One aspartate gives this site its character. It sits on a target helix with a glutamate close by, so a patch of negative charge lies beside a largely greasy groove. The target is a bacterial STAS/SEC14 domain-containing protein, and the binder is an 87-residue minibinder. Structures and outcomes alike are computed; nothing here is measured in an assay.

Target sequence: MGKVAEPVAAYVRAPSFDELLKYVSQLNLPELDQFVFRVIALRARRRAPNLSKTETELLMRINQGPPPDIQQRFRKLNSKRKAEKITPDEHQELLALIDRIEQFDVERVKYLAELANLRGTSLKALMKELDIRPPAMA
Starting binder sequence: MSKEEKREIIERKYDESSDEYQEIIGDLEAFLDELDIKIEESIEKGDEKKAEKLERIKKIAQQKLVQVEVEHIILYLRYQRKLFLLD

Predicted structure:
Amino acid sequence: MGKVAEPVAAYVRAPSFDELLKYVSQLNLPELDQFVFRVIALRARRRAPNLSKTETELLMRINQGPPPDIQQRFRKLNSKRKAEKITPDEHQELLALIDRIEQFDVERVKYLAELANLRGTSLKALMKELDIRPPAMA
Amino acid sequence: MSKEEKREIIERKYDESSDEYQEIIGDLEAFLDELDIKIEESIEKGDEKKAEKLERIKKIAQQKLVQVEVEHIILYLRYQRKLFLLD
Repeated sequence: MGKVAEPVAAYVRAPSFDELLKYVSQLNLPELDQFVFRVIALRARRRAPNLSKTETELLMRINQGPPPDIQQRFRKLNSKRKAEKITPDEHQELLALIDRIEQFDVERVKYLAELANLRGTSLKALMKELDIRPPAMA
Repeated sequence: MSKEEKREIIERKYDESSDEYQEIIGDLEAFLDELDIKIEESIEKGDEKKAEKLERIKKIAQQKLVQVEVEHIILYLRYQRKLFLLD
């Protein structure tokens, strides 16, 4: 409710939120993922302005997520597997992708544990605070 | 052995191990809760020395809780991978 009127100035004005979304929508998927990651990091710093650099770096790694190209390829091959259209070579690739995703998830949990120890909280409480759920292979 | 039989074995093994972790986590959480009560009581009585000792014990137990929670999540990740590879 209630958009703030855009400023009118004698020099270049700041873009509106909608104008920013138009530029962001033109990013390719890897660029968009990078942008989202940096926005999440920025938000985390503003919510806790007294965070140490170490906590900020941990939060960035925790929120990074698996590489999007690996996720896309996994979803494609898993869809082919469910449809019984996967080739033997594709099945070997799928097995390798599953291993890489598991390694990434284990590393993420280790960063979460380090942050939980720094904050003196349980892992469960930290994950609830960050709105993080354990991954599921569906 | 059928896929359904293999799945049941994997699920049973996971459930058994997960129950052990959940019991340890629950015990540590209860211990930490009791420590919080004792720390508060010590502060109210002005017993700074006891409160400080209890805070150190709490820190160790909290770090142990996090360690056990990590092991539990890793168990879950390996279980999910086994289910996926079965299909």

The aspartate is the target's Asp99, and its partner is Glu102. Around them lie Ile98, Val106, Val109 and Met127, with loops at Gly120 to Ser122 and Pro134 to Ala138. The binder covers this surface mostly with its second helix, from Gln62 to Phe84, while Glu29 on its first helix reaches the target's Lys124. Both proteins have an Arg81, so watch whose is meant. Each round tests substitutions on the incumbent, the best design so far.

## Round 1: Phe31

Hypothetically, would Phe31Arg make this binder worse at binding the target or better?

Better, by prediction, so Phe31Arg enters the incumbent. Position 31 is on the binder's first helix, and neither the old phenylalanine nor the new arginine holds a steady contact with the target. The gain therefore can't be read from the interface. Perhaps a charged side chain simply suits this position better than a greasy one, but the contacts don't show why.

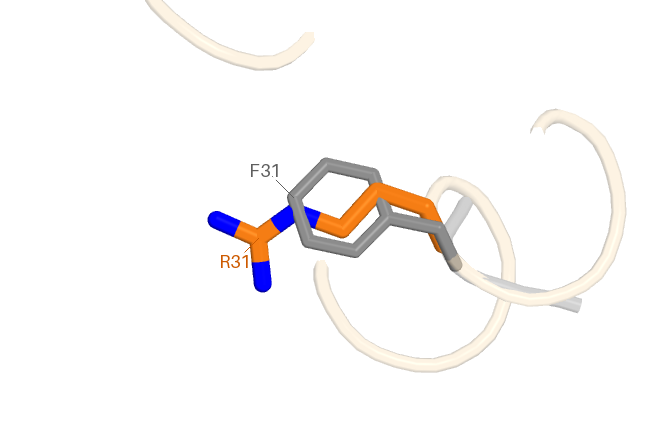
Phe31Arg in close-up, with the old side chain in gray and the new one in orange; no target residue (these are blue throughout) is close enough to be drawn. These views use one predicted model apiece and draw its polar contacts as dashes; the text follows the consensus of the predictions, so the two can differ.

## Round 2: Leu65, Arg81 and Phe84

Imagine a version of this binder that differs from the incumbent only by Leu65Tyr, Arg81Tyr and Phe84Arg. How would its affinity for the target compare?

Far lower than the incumbent's, the model predicts, and the substitutions are dropped. Beforehand, Leu65 rests on the target's Ser122, binder Arg81 forms salt bridges with Asp99 and Glu102, and Phe84 lies against Asn78, Arg81 and Ile98 of the target. Afterwards none of the three new side chains has a reliable placement. One likely factor is the loss of binder Arg81's positive charge beside two acids, though the round can't separate the three changes.

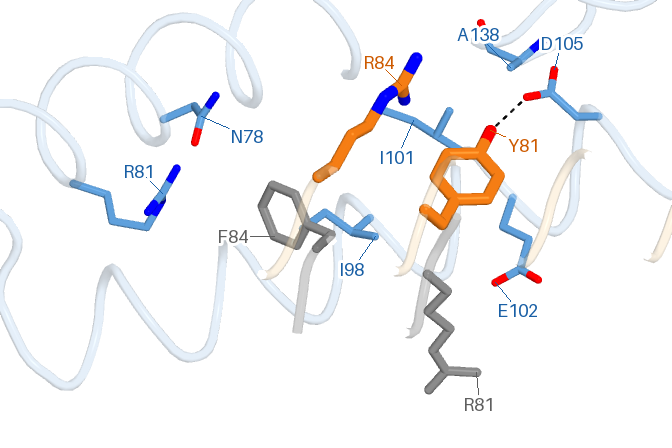
Phe84Arg and Arg81Tyr in close-up, with target residues including Asn78, Arg81, Ile98 and Glu102.

## Round 3: Ile73 and Leu85

Could you kindly advise me whether Ile73Ser plus Leu85Met weakens or strengthens the grip of this binder on the target?

It weakens it, according to the prediction, and the incumbent stands. Ile73, midway along the second helix, touches the target's Val109, Leu123 and Met127; Ser73 keeps only Val109. Meanwhile Met85 settles against Leu95, which Leu85 only grazes, and the binder's Leu77 picks up Val106. Those gains don't offset the loss overall. A plausible reason is that serine is too small and polar for this greasy pocket, but the two substitutions are tested together.

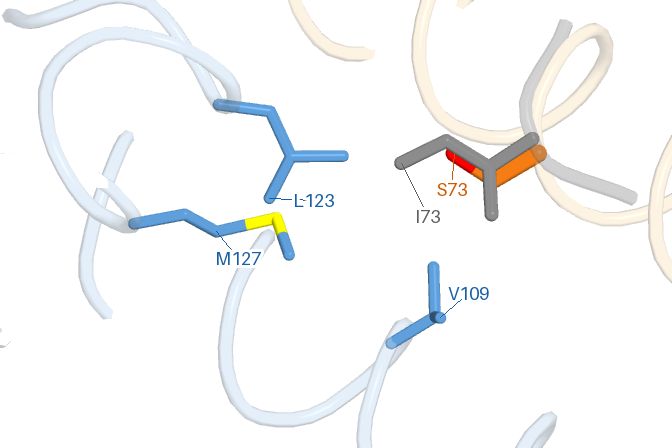
Ile73Ser in close-up, with target residues Val109, Leu123 and Met127.

## Round 4: Gln80, Arg81 and Phe84

True or false: Gln80Val, Arg81Thr and Phe84Tyr together would boost the binder's affinity for the target.

False; predicted affinity goes down, and the incumbent is unchanged. Position 80 grazes the target's Met137 either way. Thr81 swaps the salt bridges to Asp99 and Glu102 for contact with Ile98 and a hydrogen bond to Glu102. Tyr84 gives up Asn78, Arg81 and Ile98 and leans on Phe74 instead. New contacts from binder residues Leu77 and Leu85 don't rescue the design. The missing charge at position 81 may contribute, but no single change can be blamed.

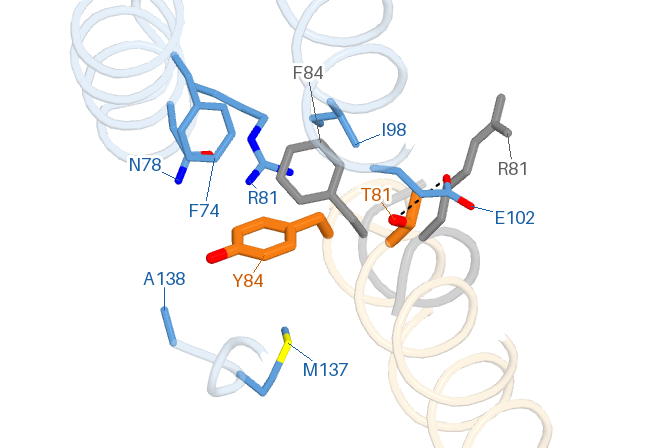
Phe84Tyr and Arg81Thr in close-up, with target residues including Phe74, Ile98, Glu102 and Met137.

## Round 5: Leu77

Can I order Leu77Thr without worrying about losing binding?

Yes, binding is predicted to hold steady, though with no gain the incumbent keeps its leucine. Leu77 sits against the target's Asp105 and Pro135, while Thr77 only brushes those two and Glu102. Elsewhere, the backbone of the binder's Asp87 gains a hydrogen bond to the target's Arg81, as Phe84 loses its contact with that same arginine. Threonine is smaller and more polar, so the thinner contact makes sense; the level result suggests that this spot isn't critical.

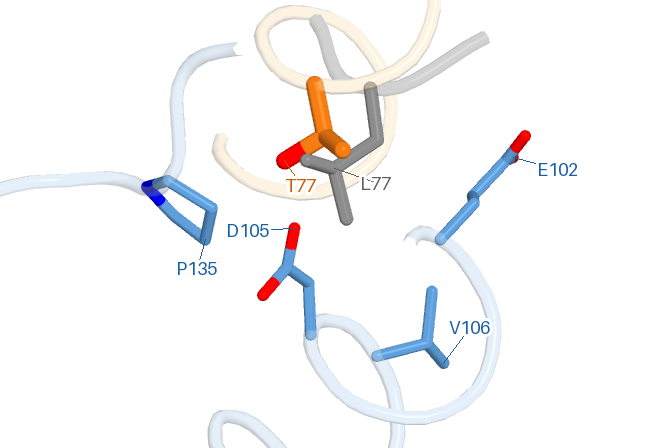
Leu77Thr in close-up, with target residues Glu102, Asp105, Val106 and Pro135.

## Round 6: Leu65 and Arg81

Hypothetically, would Leu65Met with Arg81Gln make this binder worse at binding the target or better?

Worse, and by a wide margin in the prediction, so neither is kept. Met65 still touches the target's Ser122, just as Leu65 does. Gln81 keeps a hydrogen bond to Asp99 and contacts Ile98, but the salt bridges to Asp99 and Glu102 are gone. The binder's Glu29 also loses its salt bridge with Lys124, Val66 loses Ala116 and Leu77 loses Asp105. Glutamine is polar but uncharged, which probably matters beside two acids, although the pair of substitutions shares the result.

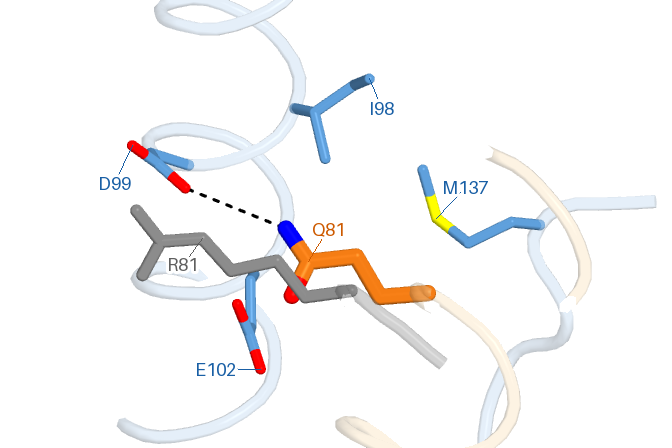
Arg81Gln in close-up, with target residues Ile98, Asp99, Glu102 and Met137.

## Round 7: Gln62, Ile73 and Gln80

Imagine a version of this binder that differs from the incumbent only by Gln62Met, Ile73Leu and Gln80Asp. How would its affinity for the target compare?

Higher than the incumbent's, the model predicts, and all three substitutions are carried forward. Met62 trades Gln62's contact with Gly120 and hydrogen bond to the backbone of Thr121 for contact with Thr121 and Ser122. Leu73 keeps Val109 and Met127 and exchanges Leu123 for Pro134. Asp80 does more than graze: it meets Ala136, and its side chain hydrogen-bonds to the backbone of Met137. That new polar contact may help, but the three are never separated here.

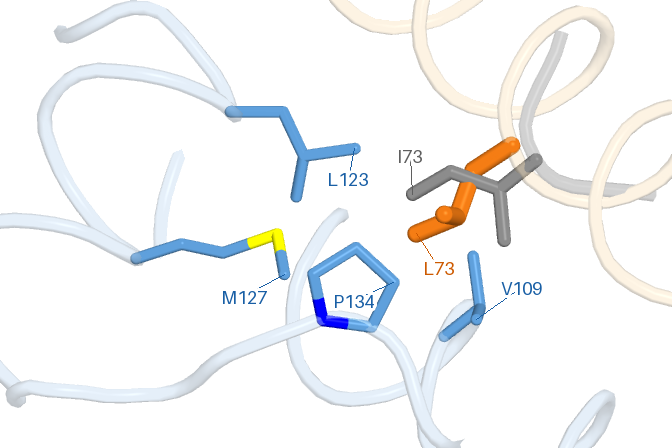
Ile73Leu in close-up, with target residues Val109, Leu123, Met127 and Pro134.

## Round 8: Leu73 and Phe84

Could you kindly advise me whether Leu73Met plus Phe84Arg weakens or strengthens the grip of this binder on the target?

It weakens it severely, by prediction, and the incumbent stays put. Met73 touches the same residues as Leu73: Val109, Met127 and Pro134. Phe84, however, lies against Phe74, Asn78, Ile98 and Met137, and Arg84 keeps only Ile98. The binder's Asp80 also loses both Ala136 and its hydrogen bond to the backbone of Met137. A charged side chain seems a poor stand-in for an aromatic one here, an inference the unchanged contacts at 73 support but don't prove.

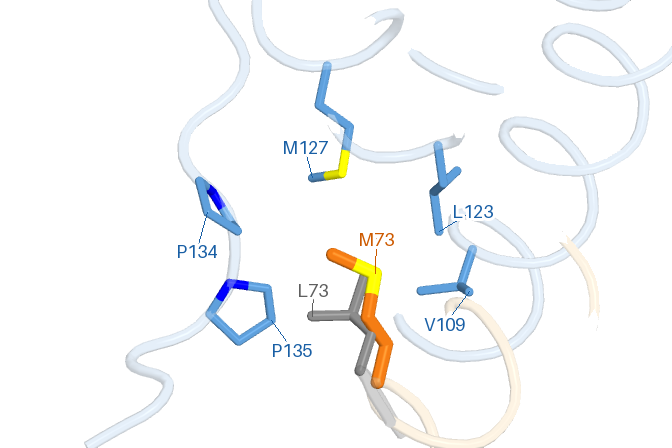
Leu73Met in close-up, with target residues Val109, Leu123, Met127, Pro134 and Pro135.

## Round 9: Ser17

True or false: Ser17Lys would boost the binder's affinity for the target.

False; predicted affinity stays level, and Ser17 remains. This position is on the first helix, and neither serine nor lysine makes a lasting contact with the target. With nothing nearby for the added positive charge to meet, a flat result is unsurprising.

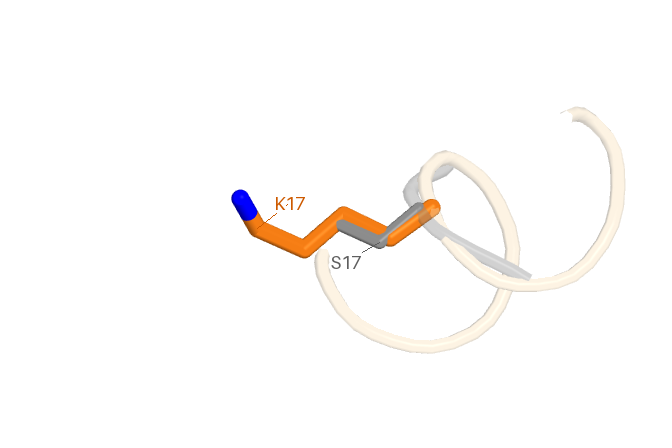
Ser17Lys in close-up; no target residue is close enough to be drawn.

## Round 10: Gln63 and Leu73

Can I order Gln63Arg with Leu73Val without worrying about losing binding?

No, binding is predicted to drop, and the incumbent holds. Position 63 just skims the target's Asn117 before and after. Val73 keeps Val109 but loses Met127 and swaps Pro134 for Pro135. Nearby, the binder's Tyr76 loses Pro134, Asp80 loses Ala136, and Phe84 exchanges Met137 for the target's Arg81. Valine is shorter than leucine and may fill the pocket less well, but Gln63Arg comes along with it.

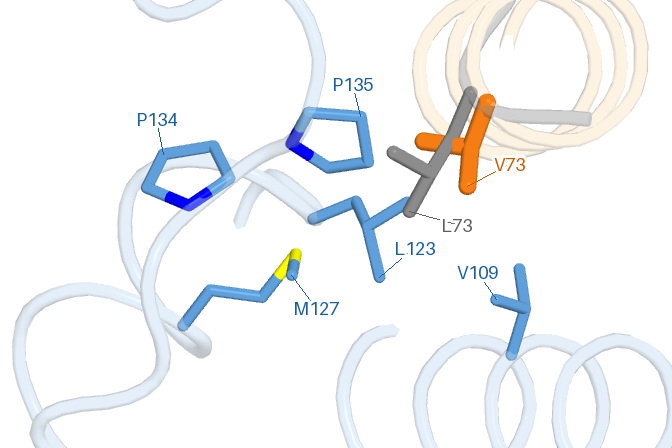
Leu73Val in close-up, with target residues Val109, Leu123, Met127, Pro134 and Pro135.

## Round 11: Arg81 to glutamine

Hypothetically, would Arg81Gln on its own make this binder worse at binding the target or better?

Worse, the model predicts, so the arginine stays. This time the substitution is isolated. Gln81 still contacts Ile98 and hydrogen-bonds to both Asp99 and Glu102, so it meets the same three target residues as the arginine. What disappears is the pair of salt bridges, which suggests that positive charge, beyond mere polarity, is worth having beside these acids.

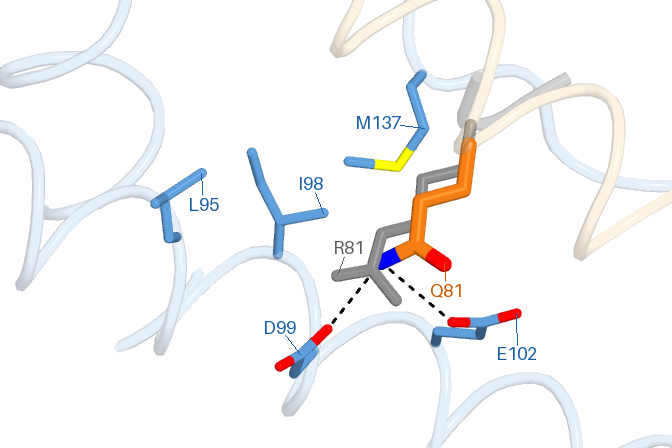
Arg81Gln in close-up, with target residues including Ile98, Asp99 and Glu102.

## Round 12: Arg81 to isoleucine

Imagine a version of this binder that differs from the incumbent only by Arg81Ile. How would its affinity for the target compare?

Far lower than the incumbent's, by prediction, and the substitution is dropped. Ile81 touches Glu102 and Met137 but loses Ile98 and both salt bridges, and the binder's Asp80 lets go of Ala136. A greasy side chain can't answer the negative charge of Asp99 and Glu102, which is the likeliest reason for the fall.

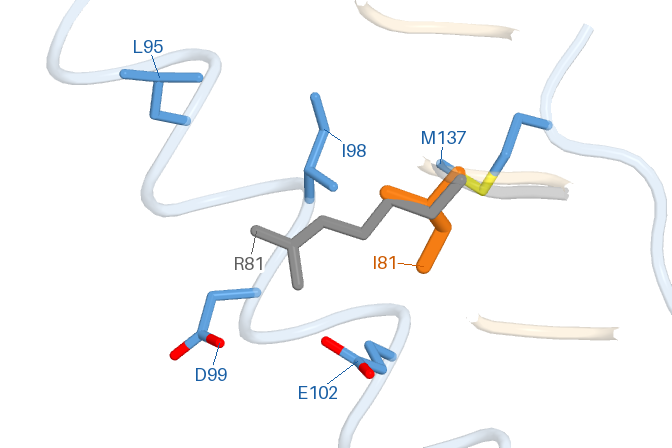
Arg81Ile in close-up, with target residues including Ile98, Asp99, Glu102 and Met137.

## Round 13: Arg81 and Phe84

Could you kindly advise me whether Arg81Ile plus Phe84Leu weakens or strengthens the grip of this binder on the target?

It weakens it greatly, the prediction says, and the incumbent is untouched. Arg81 gives up its salt bridges, and Phe84 its contacts with Phe74, Asn78, Ile98 and Met137; neither replacement has a dependable placement. Losing the charge at 81 is probably enough for a large drop, as the previous round suggests, so the share due to Phe84Leu stays unknown.

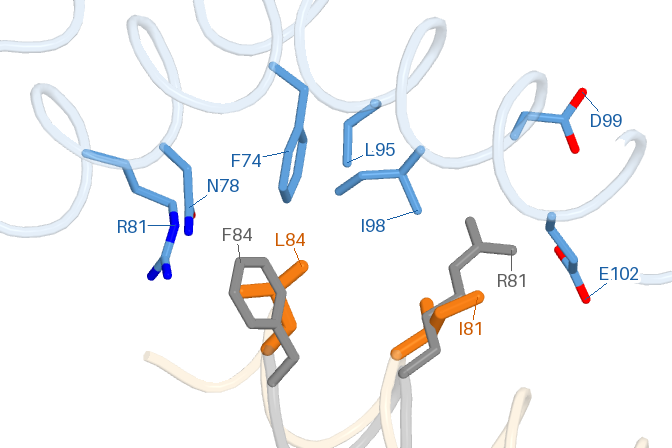
Phe84Leu and Arg81Ile in close-up, with target residues including Phe74, Asn78, Asp99 and Glu102.

## Round 14: Val70 and Leu85

True or false: Val70Ala and Leu85Ile together would boost the binder's affinity for the target.

True, predicted affinity goes up, and both substitutions join the incumbent. Ala70 only skims Val109, Ala113 and Leu123, where Val70 has a firmer contact with Val109. Ile85 makes fuller contact with Leu95 and Ile98, which Leu85 merely grazes. The binder's Ile74 also gains Val106 and Val109, and Val66 gains Asn117. Perhaps the smaller alanine lets its neighbors sit closer, but credit can't be divided between the two.

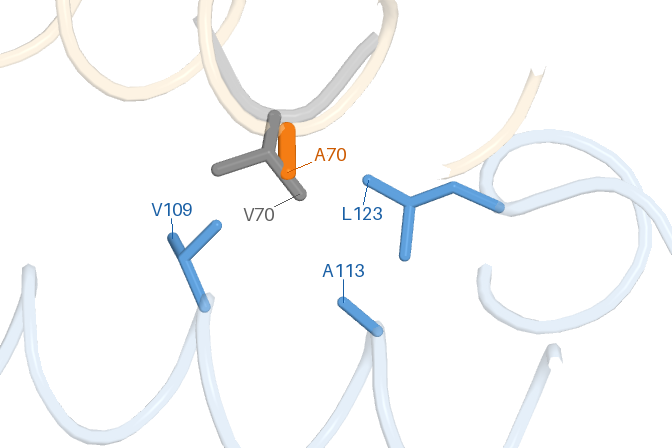
Val70Ala in close-up, with target residues Val109, Ala113 and Leu123.

## Round 15: Glu69, Leu77 and Ile85

Can I order Glu69Trp, Leu77Tyr and Ile85Phe without worrying about losing binding?

No, binding is predicted to drop sharply, and all three are rejected. Glu69 touches Ser122 and Leu123, and its side chain hydrogen-bonds to the backbone of Leu123 and Lys124. Trp69 loses those bonds yet spreads over Leu123, Lys124, Met127, Pro134 and Met137. Tyr77 adds Val109, and Phe85 keeps Leu95 and Ile98. More contact plainly isn't enough. The lost hydrogen bonds, or the strain of fitting three bulky rings, may be to blame; the round can't say which.

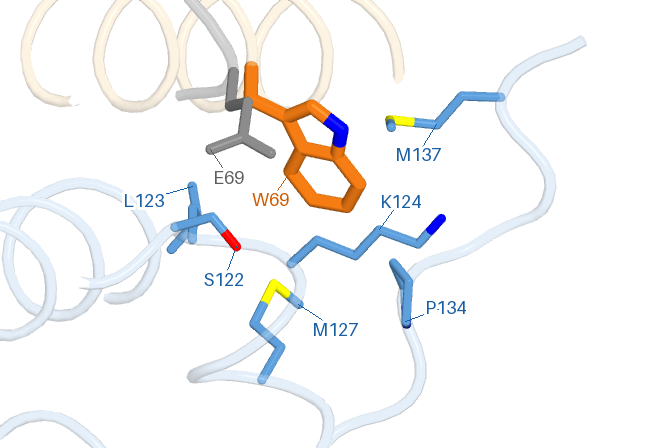
Glu69Trp in close-up, with target residues including Leu123, Lys124, Met127 and Pro134.

## Round 16: Gln63 and Arg81

Hypothetically, would Gln63Glu with Arg81Leu make this binder worse at binding the target or better?

Worse, by prediction, and the incumbent survives. Glu63, like Gln63, barely meets Asn117. Leu81 stays against Ile98 and Glu102 but loses Asp99 and both salt bridges. The binder's Leu73 and Tyr76 shift from Pro134 to Pro135, while Leu77 trades Pro135 for Val106. The uncharged side chain at 81 is the likelier cause, though Gln63Glu isn't ruled out.

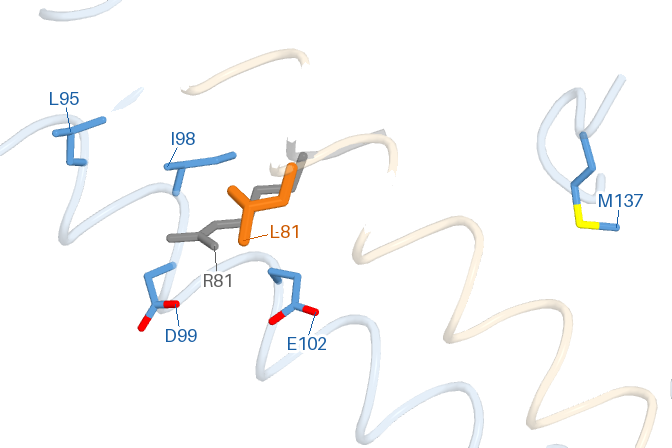
Arg81Leu in close-up, with target residues including Ile98, Asp99 and Glu102.

## Round 17: Met62

Imagine a version of this binder that differs from the incumbent only by Met62His. How would its affinity for the target compare?

Comparable, the model predicts, so methionine stays. Met62 touches Thr121 and Ser122; His62 contacts Asn117, Gly120 and Thr121, and its side chain hydrogen-bonds to the backbone of Thr121. Against that, Glu29 loses its salt bridge with Lys124, and Val66 loses Ser122. Gains and losses may roughly cancel, which would suit an edge position that accepts either greasy or polar side chains.

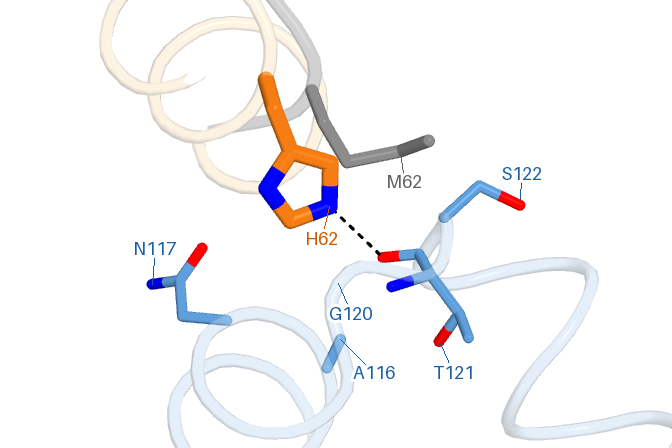
Met62His in close-up, with target residues including Asn117, Gly120, Thr121 and Ser122.

## Round 18: Glu29 and Ile74

Could you kindly advise me whether Glu29Phe plus Ile74Val weakens or strengthens the grip of this binder on the target?

Neither; the predicted grip is essentially unchanged, and neither substitution is adopted. Phe29 replaces the salt bridge to Lys124 with contact against Ser122, and Met62 loses Ser122. Val74 holds the same Val106 and Val109 as Ile74, as expected from two similar greasy side chains. Taken together, the pair is neutral, though opposite effects could be hiding each other.

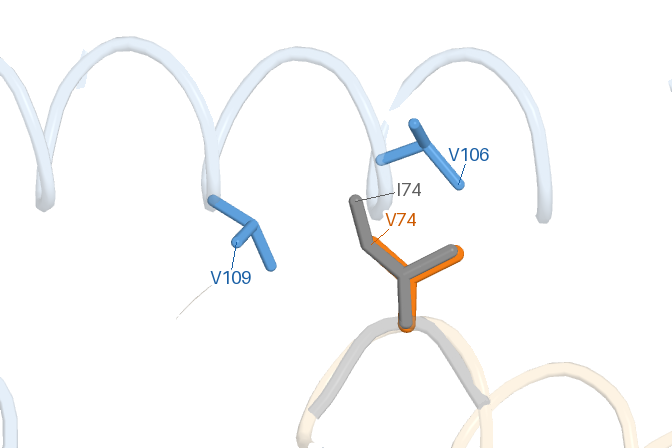
Ile74Val in close-up, with target residues Val106 and Val109.

## What this target wants

The overall best is the incumbent from round 14, carrying Phe31Arg, Gln62Met, Ile73Leu, Gln80Asp, Val70Ala and Leu85Ile. It is predicted to bind far better than the start.

Final binder sequence: MSKEEKREIIERKYDESSDEYQEIIGDLEARLDELDIKIEESIEKGDEKKAEKLERIKKIAMQKLVQVEAEHLILYLRYDRKLFILD

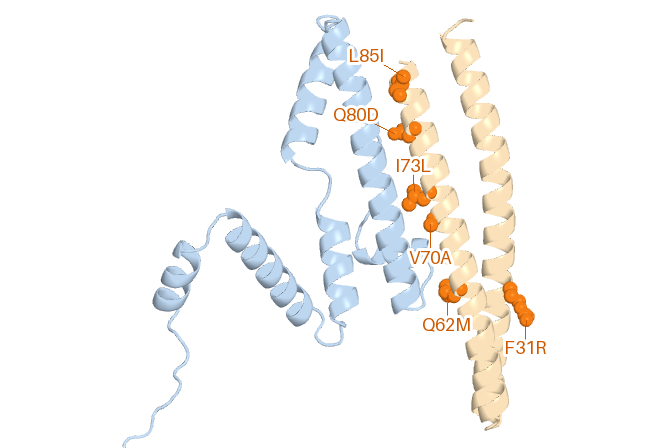
The whole final complex, target in pale blue and binder in pale orange, with the side chains that differ from the start as orange spheres.

The predictions favor, above all, a positive charge facing Asp99 and Glu102. Every replacement tried for the binder's Arg81 ranks lower, and glutamine and isoleucine do so on their own. Arg78 also forms a salt bridge with Glu102 in the final model, but it is never tested.

Next comes an aromatic side chain at 84, against Phe74, Asn78, Ile98 and Met137. Arginine, tyrosine and leucine there all appear in losing designs, though always alongside other changes. Position 73 seems to want a mid-sized greasy residue against Val109 and Met127: leucine is in a winning set, while serine, valine and methionine are in losing ones, again never alone. Position 74 also faces greasy Val106 and Val109, and valine there is part of a neutral pair. At 70 and 85, alanine and isoleucine win together, while phenylalanine at 85 belongs to a heavily losing set.

At the edges, Asp80 reaches the backbone of Met137 and arrives in a winning set. Position 62 takes methionine or histidine equally well, and 77 tolerates threonine. The Glu29 salt bridge with Lys124 looks dispensable, since it vanishes in two neutral rounds. Best avoided, on these predictions, are uncharged residues at 81, and several bulky aromatics added at once, even when they add contacts.